Mutating a nanobody against a halobacterial Cdc6 C-terminal domain

The surface this nanobody covers is mostly helical, with hydrophobic side chains set among polar and acidic ones, and it extends to the target's C-terminal tail. The target is a Cdc6 C-terminal domain-containing protein from Halobacteria. All structures and binding outcomes here come from computation, not measurement.

Target sequence: MQDELESLPTQSQLTLFSLLQLEAEGKTPCKRSDIYERYQLVANLIDTDIVSNRTIHDRISQLRLKGFIKHDERNDGIHGGSYYLYSLDIRQEIVENALQQSNARVSDLFEA

Starting nanobody: QVQLVESGGGLVQAGGSLRLSCAASGSISSIYRMGWYRQAPGKQRELVAAIYSDGSTKYADSVKGRFTISRDNAKNTVYLQMNSLKPGDTAVYYCNLADFAGGLLWFYWGQGTQVTVSS

Structure prediction before any mutation:
């Protein structure tokens, strides 16, 4: 589990960190668009490349298949379609520990 | 609780100048970065300028040479001097604080201040 987290590509780690922040703020379960909005702030803050919404959508799908995040399907009735709400599916401290040790860019998000 | 209070916005003619201020108060632990974002109608919020704890700065390409970010560490206040303003600078400007607390970065936002540049 932790080895798998540490080996994630940088952009997947930033996506996972974004969900971690939202969860610590009490803002999960949340939409994929909320994760992407937070991701853009995080990537900008540490001066990393900002990849497309489609790319982050794919990263979220991969993180879910690996068991790191989970989703619940919602339906807004006749006028809304189906959509998913996301939250962490592993303990916050496991994510924190793995991301702190992963690489120099991501470690900038944690206090030394 | 952390509070950010912006001031200095308003209406100005093209070529004019404005100076924005943002004072941060409350339970601030260890400031990593303070900065300014802006959002024009129908556009996504974008970074305008930032100043990091080590004093380094970052600017959007569209404002380089015209805008200057600075800070007063004693007052936890950041300033944005905006010169040679253009109609394209019209937006709501938001102060942003990234603060380290409890081992993580936390983001705080001001309520925003309107800047309108008339032609």
């Amino acid at each position: 589990m932790q080895d798998e987290l540490e080996s994630l590509p940088t952009q997947s780690q930033l996506t996972l960190f974004s969900l971690l922040q939202l969860e610590a703020e009490g803002k999960t379960p949340c939409k994929r668009s909320d994760i992407y909005e937070r991701y853009q702030l995080v990537a900008n803050l540490i001066d990393t490349d900002i990849v497309s919404n489609r790319t982050i959508h794919d990263r979220i799908s991969q993180l879910r298949l690996k068991g790191f995040i989970k989703h619940d399907e919602r339906n807004d009735g006749i006028h809304g379609g189906s959509y998913y709400l996301y939250s962490l599916d592993i303990r916050q401290e496991i994510v924190e520990n793995a991301l702190q040790q992963s690489n120099a860019r991501v470690s900038d998000l944690f206090e030394a | 609780q952390v509070q950010l209070v912006e001031s200095g916005g308003g209406l100005v003619q093209a070529g004019g100048s404005l100076r924005l201020s943002c004072a941060a108060s409350g339970s601030i632990s260890s400031i990593y970065r303070m900065g300014w974002y802006r959002q024009a109608p129908g556009k996504q919020r974008e970074l305008v300028a930032a100043i990091y704890s080590d004093g380094s700065t970052k600017y959007a390409d569209s404002v380089k040479g015209r805008f200057t970010i600075s800070r007063d560490n004693a007052k936890n206040t950041v300033y944005l001097q905006m010169n040679s303003l253009k109609p394209g600078d019209t937006a709501v400007y938001y102060c942003n604080l990234a603060d380290f607390a409890g081992g993580l970065l936390w983001f705080y936002w001001g309520q925003g201040t309107q800047v309108t540049v008339s032609s």

Residues are numbered sequentially along each chain, not by an antibody scheme. In the starting model, all three CDRs meet target L45, while the nanobody's framework lies against target L41 and N44. Each variant is made from, and compared with, the best design so far, called the template.

The first variant is G103->E, at a CDR3 glycine that only grazes target F110 and E111. Predicted binding is greatly reduced, and the complex cannot be modelled reliably. The new carboxylate may be repelled by target E111, or the loop may need glycine's flexibility.

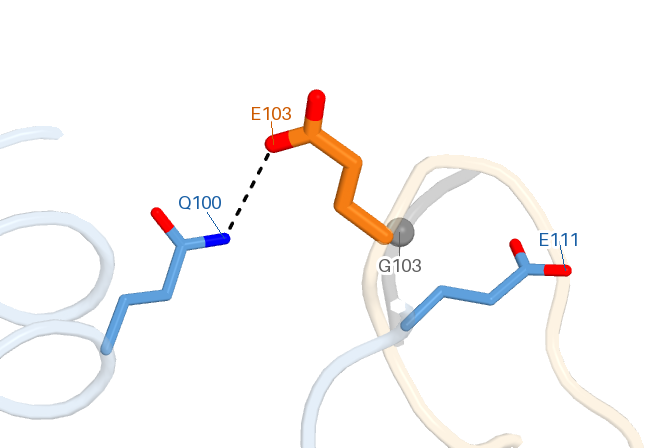
G103->E with target Q100 and E111, showing the old residue in gray, the new one in orange and the target's residues in blue. The close-ups each come from a single predicted structure, whose polar contacts are dashed; a bond that most other predictions lack is treated as absent in the text.

L104->H changes the neighboring CDR3 leucine, which brushes target E96 and F110. Predicted binding is greatly improved. The histidine lies against target Q21 and E25 and hydrogen bonds to both, although binder W106 loses contact with target A24, and binder F107 with target Q21. A ring with polar nitrogens probably suits this polar helix face, giving an underused position specific partners. This variant becomes the template.

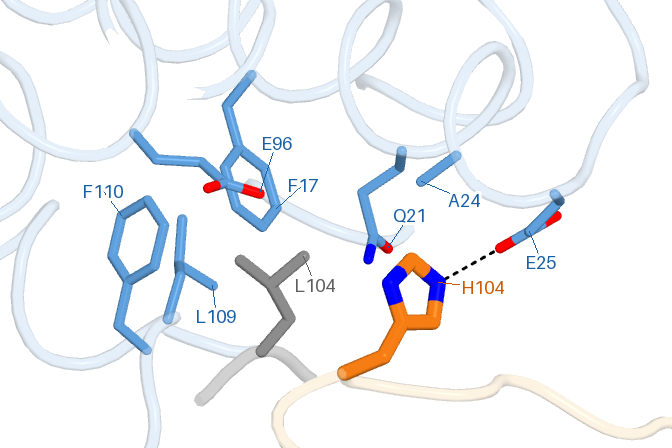
L104->H with target residues including Q21, E25, E96 and F110.

In CDR1, Y32->W enlarges an aromatic residue that rests on target L45. The result is a large reduction in predicted binding, with no dependable placement of the nanobody. The broad, rigid indole may not fit the available space.

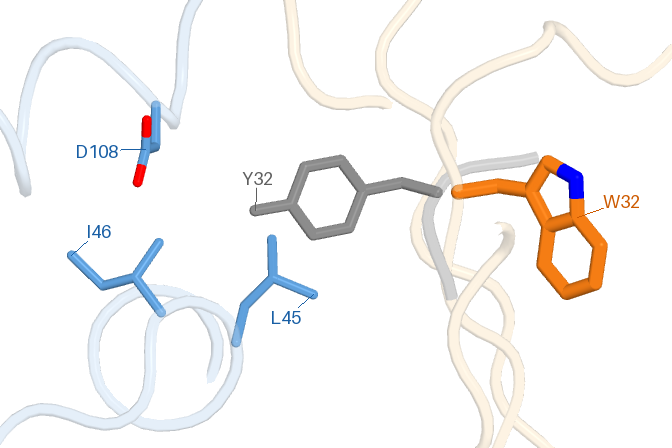
Y32->W laid onto the template's pose, with target L45, I46 and D108.

K58->Q replaces a CDR2 lysine that lies against target D47 and forms a salt bridge with it. Predicted binding is sharply reduced, and the model is too uncertain to show new contacts. Glutamine is polar but neutral, which suggests that the positive charge matters here.

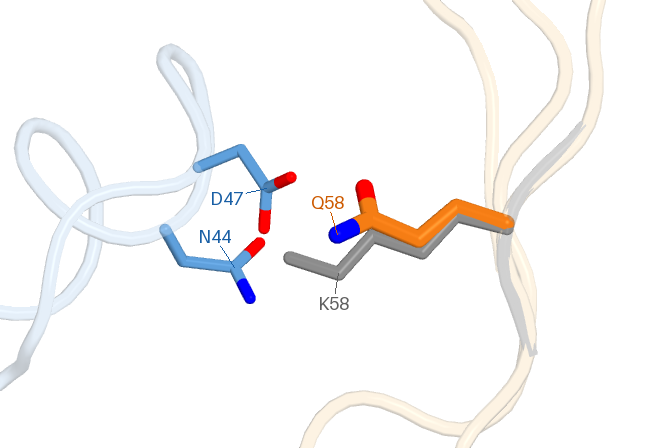
K58->Q laid onto the template's pose, with target N44 and D47.

F107->L alters a CDR3 phenylalanine nestled among R38, L41, V42 and L45 on one target helix. This greatly reduces predicted binding and leaves no trustworthy complex. Leucine is also hydrophobic, but probably cannot span these residues as the flat ring does.

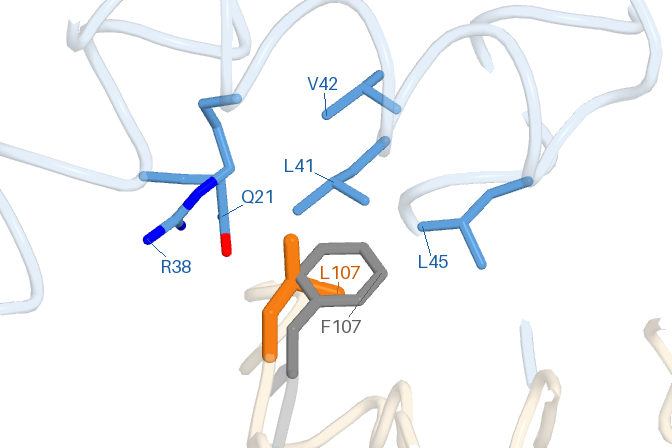
F107->L with target Q21, R38, L41, V42 and L45.

F107->R exchanges the same ring on that helix for a long, charged side chain. Predicted binding is reduced. The nanobody adopts a different pose, in which the arginine only skims target Q100, F110 and E111. A positive charge is likely unwelcome on the original patch, which is largely hydrophobic and bordered by target R38.

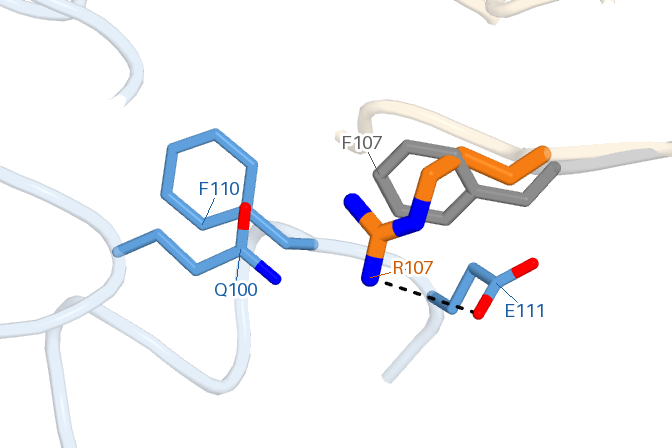
F107->R with the template laid onto the new pose, beside target Q100, F110 and E111.

Y52->F removes the hydroxyl from a CDR2 tyrosine that hydrogen bonds to the backbone of target L45. Predicted binding is strongly reduced, and no reliable arrangement emerges. Because the ring remains, the missing hydrogen bond is the simplest explanation.

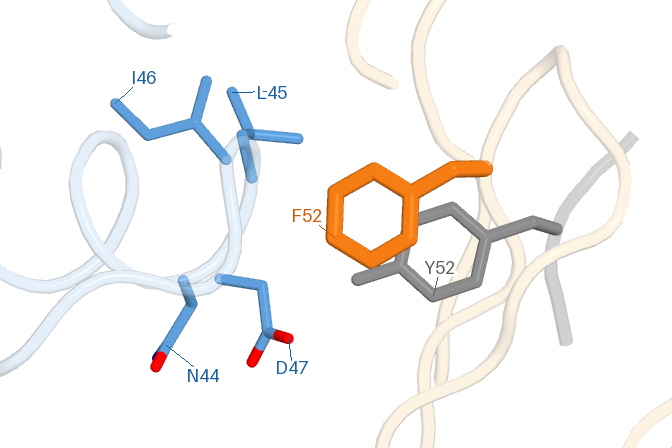
Y52->F with target N44, L45, I46 and D47.

In CDR3, L105->E replaces a leucine whose side chain touches target L45 and whose backbone hydrogen bonds to target Q21. The variant has greatly reduced predicted binding, and its position on the target is uncertain. Glutamate could make the same backbone bond, so the likely cost is burying a charge against a hydrophobic residue.

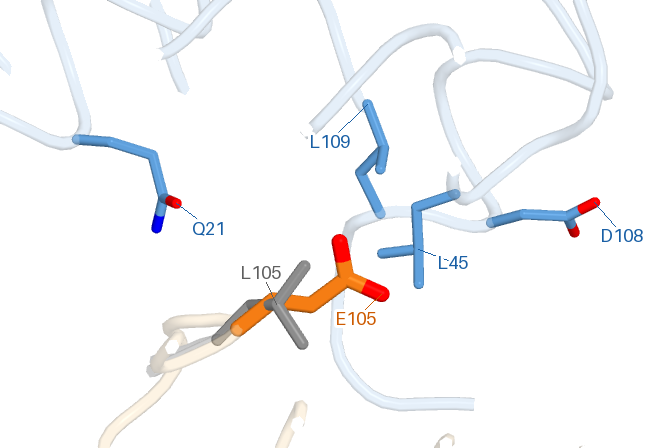
L105->E laid onto the template's pose, with target Q21, L45, D108 and L109.

K58->Y puts an aromatic ring in place of the lysine paired with target D47. Predicted binding is reduced by a wide margin, with no credible complex to inspect. Two quite different neutral residues have now failed here, strengthening the inference that the salt bridge is needed.

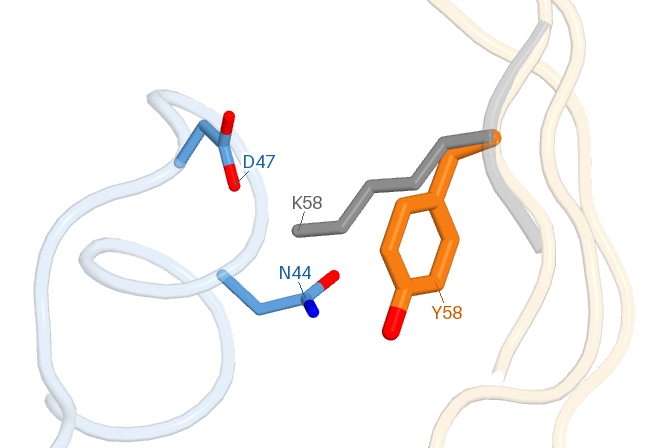
K58->Y laid onto the template's pose, with target N44 and D47.

Y52->L swaps the tyrosine bonded to the backbone of target L45 for a branched aliphatic residue. Predicted binding is greatly reduced, and the pose is unresolved. Like phenylalanine, leucine has no side-chain donor to offer the target backbone, which plausibly explains both results.

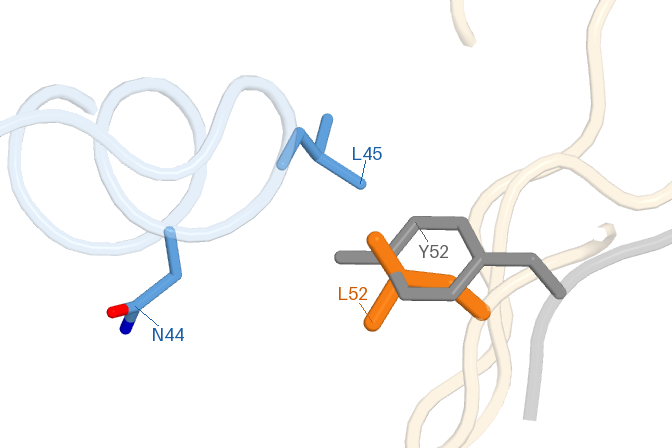
Y52->L with target N44 and L45.

Y32->K replaces the CDR1 tyrosine on target L45 with a flexible, positive residue. Predicted binding is improved. The lysine keeps that contact and adds hydrogen bonds to the backbone of target D108 and E111. Its amine probably suits this acidic end of a helix, where backbone carbonyls tend to be exposed.

Elsewhere, binder framework residue R45 gains a salt bridge with target E37, and binder R33 loses its hydrogen bond to target N44. Binder Y52 shifts its bond from the backbone of target L45 to that of N44, and binder F100 trades target L109 for A112. The template now carries L104->H + Y32->K.

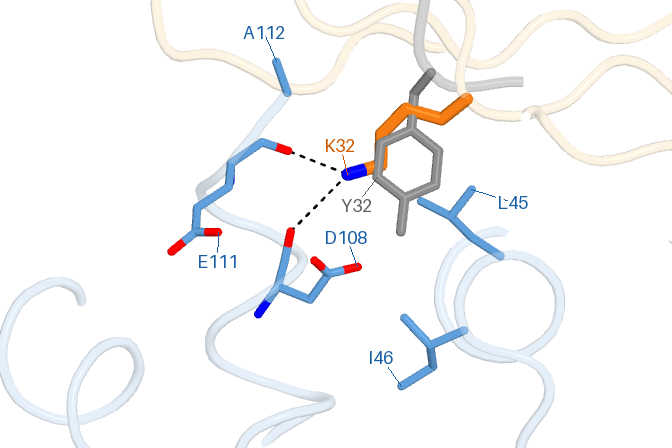
Y32->K with target L45, I46, D108, E111 and A112.

H104->L restores the original leucine where histidine now touches target Q21 and hydrogen bonds to target E25. Predicted binding is sharply reduced. The leucine settles against target E96 instead. Some starting contacts around target N44 and L45 return, but binder K32 loses both bonds to the target backbone and binder R45 loses its salt bridge. The histidine thus appears to support a pose that other positions also rely on.

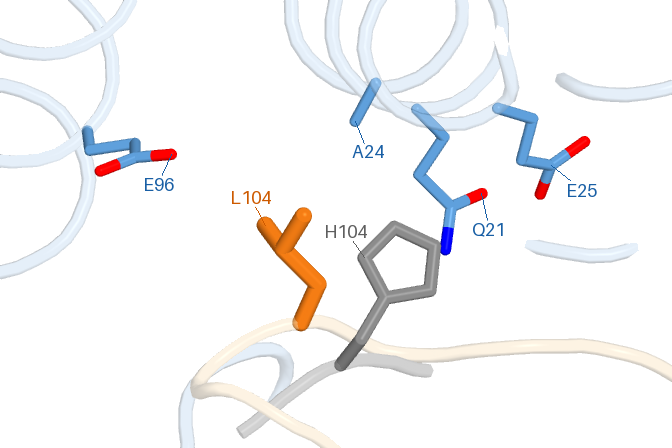
H104->L with target Q21, A24, E25 and E96.

K32->R substitutes another positive residue for the lysine that touches target L45 and bonds to the backbone of target D108 and E111. Predicted binding is essentially unchanged. Arginine keeps these contacts and adds a salt bridge with target D108, while the bridge from binder R45 to target E37 disappears. Either long, positive side chain seems to serve, and the template keeps lysine.

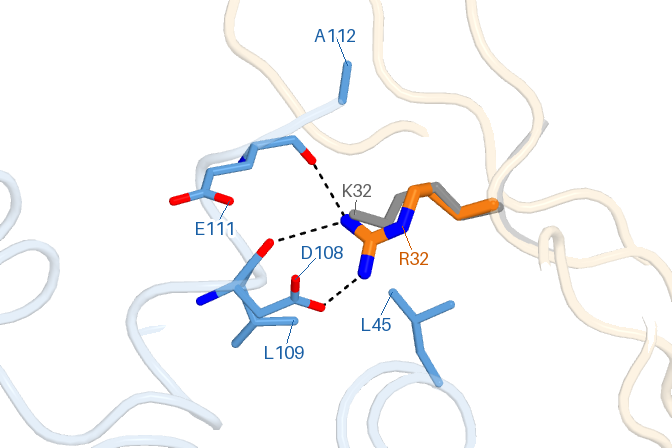
K32->R with target L45, D108, L109, E111 and A112.

K32->L places a shorter, nonpolar residue where that lysine reaches from target L45 to the tail. A large reduction in predicted binding follows, with no reliable model of the contacts. Leucine cannot make the amine's hydrogen bonds, and taken with the tryptophan result, this suggests that hydrophobic contact alone is insufficient here.

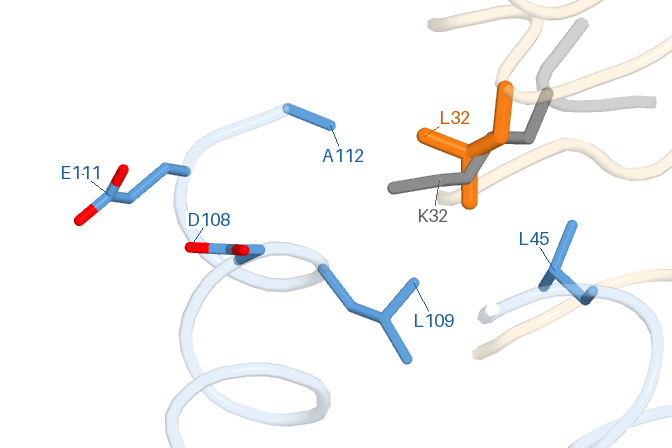
K32->L with target L45, D108, L109, E111 and A112.

R33->M changes the adjacent CDR1 arginine, which leans on target L45 and hydrogen bonds to the backbone of target L41. This improves predicted binding. Methionine gives up the hydrogen bond but stays on target L45, and binder A98 and F107 both regain contact with that leucine. An uncharged, flexible chain probably lets the hydrophobic cluster close more snugly. The template becomes L104->H + Y32->K + R33->M.

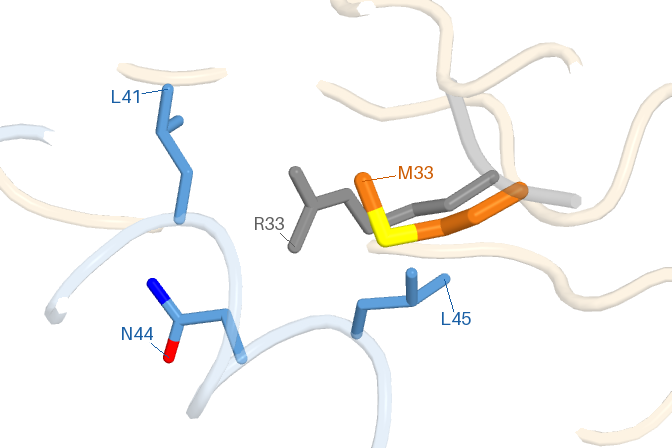
R33->M with target L41, N44 and L45.

F107->V puts a small, branched residue in place of the ring covering target R38, L41, V42 and L45. Predicted binding is greatly reduced. Of those four, valine reaches only L41. Binder K32 also loses its bonds to target D108, and binder H104 its hydrogen bond to target E25. New contacts from binder K58 to target N44 and from binder H104 to target A24 do not compensate. As with leucine, the side chain seems too small for the patch.

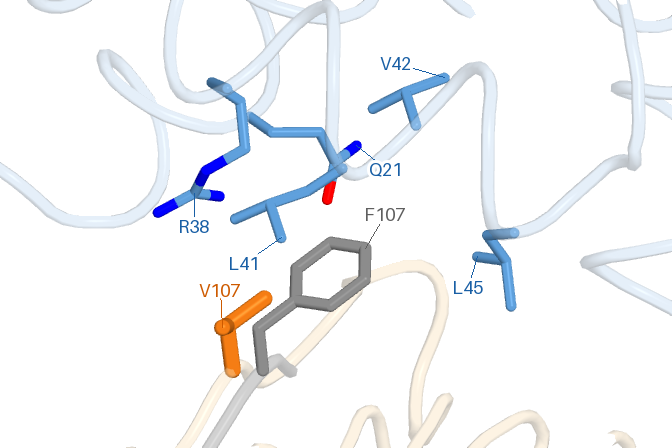
F107->V with target Q21, R38, L41, V42 and L45.

F100->T replaces a CDR3 phenylalanine lying along target F110, E111 and A112. Predicted binding is strongly reduced. Yet threonine touches the same three residues and adds a hydrogen bond to the backbone of target L109, so the contacts do not explain the loss. The ring's larger hydrophobic surface may be what counts.

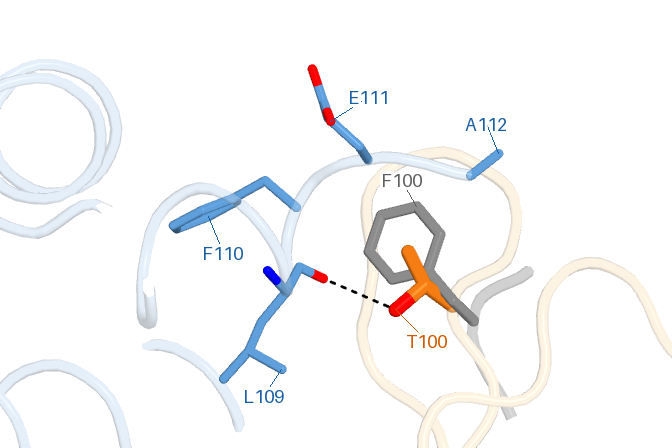
F100->T with target L109, F110, E111 and A112.

At the base of CDR3, N96->D changes an asparagine that makes only glancing contact with target L41. Predicted binding is reduced. Aspartate touches that leucine just as lightly, leaving the cause unclear, though a charge may be costly in a partly sheltered spot.

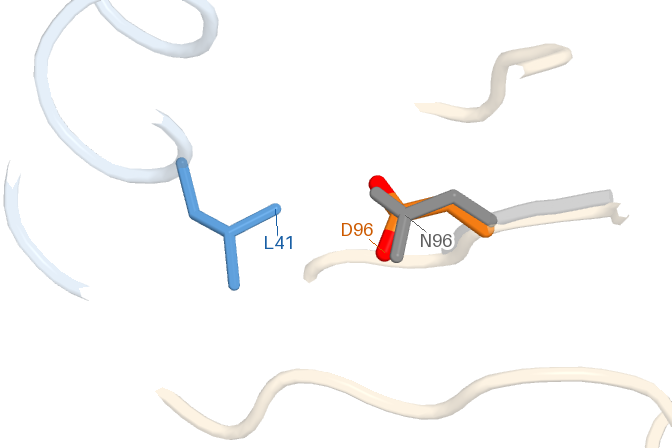
N96->D with target L41.

The best design overall is Y32->K + R33->M + L104->H. Its predicted binding is greatly improved over the starting nanobody, and its interface is modelled with confidence.

Final nanobody: QVQLVESGGGLVQAGGSLRLSCAASGSISSIKMMGWYRQAPGKQRELVAAIYSDGSTKYADSVKGRFTISRDNAKNTVYLQMNSLKPGDTAVYYCNLADFAGGHLWFYWGQGTQVTVSS

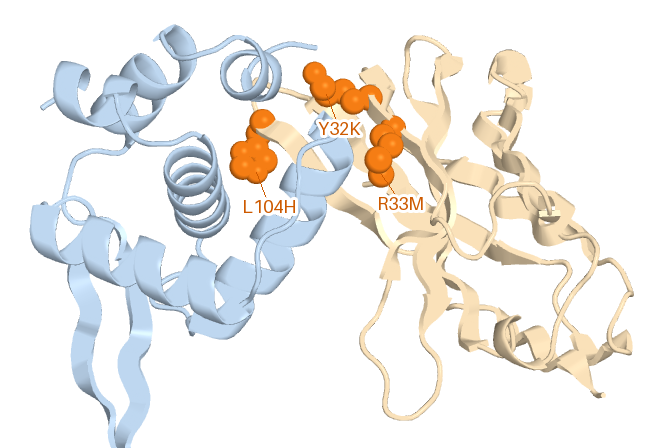
The whole final complex, with the target in pale blue, the binder in pale orange and the side chains that differ from the start as orange spheres.

Against this target, the predictions favor a hydrophobic center built around target L41 and L45. Binder M33, A98, L105 and F107 gather on L45, while framework residues Y37 and W109 join F107 on L41. Methionine is preferred to arginine at binder position 33, and phenylalanine outperforms the replacements tried at both 107 and 100, the latter lying along the target's tail.

Around that center, the predictions favor polar side chains matched to specific partners: histidine at binder position 104 for target Q21 and E25, lysine or arginine at 32 for target D108 and E111, lysine at 58 for target D47, and tyrosine at 52 for the target backbone near N44. They argue against shrinking either phenylalanine, removing the charge at 58 or the hydroxyl at 52, placing tryptophan or leucine at 32, and adding acidic residues at binder positions 96, 103 or 105.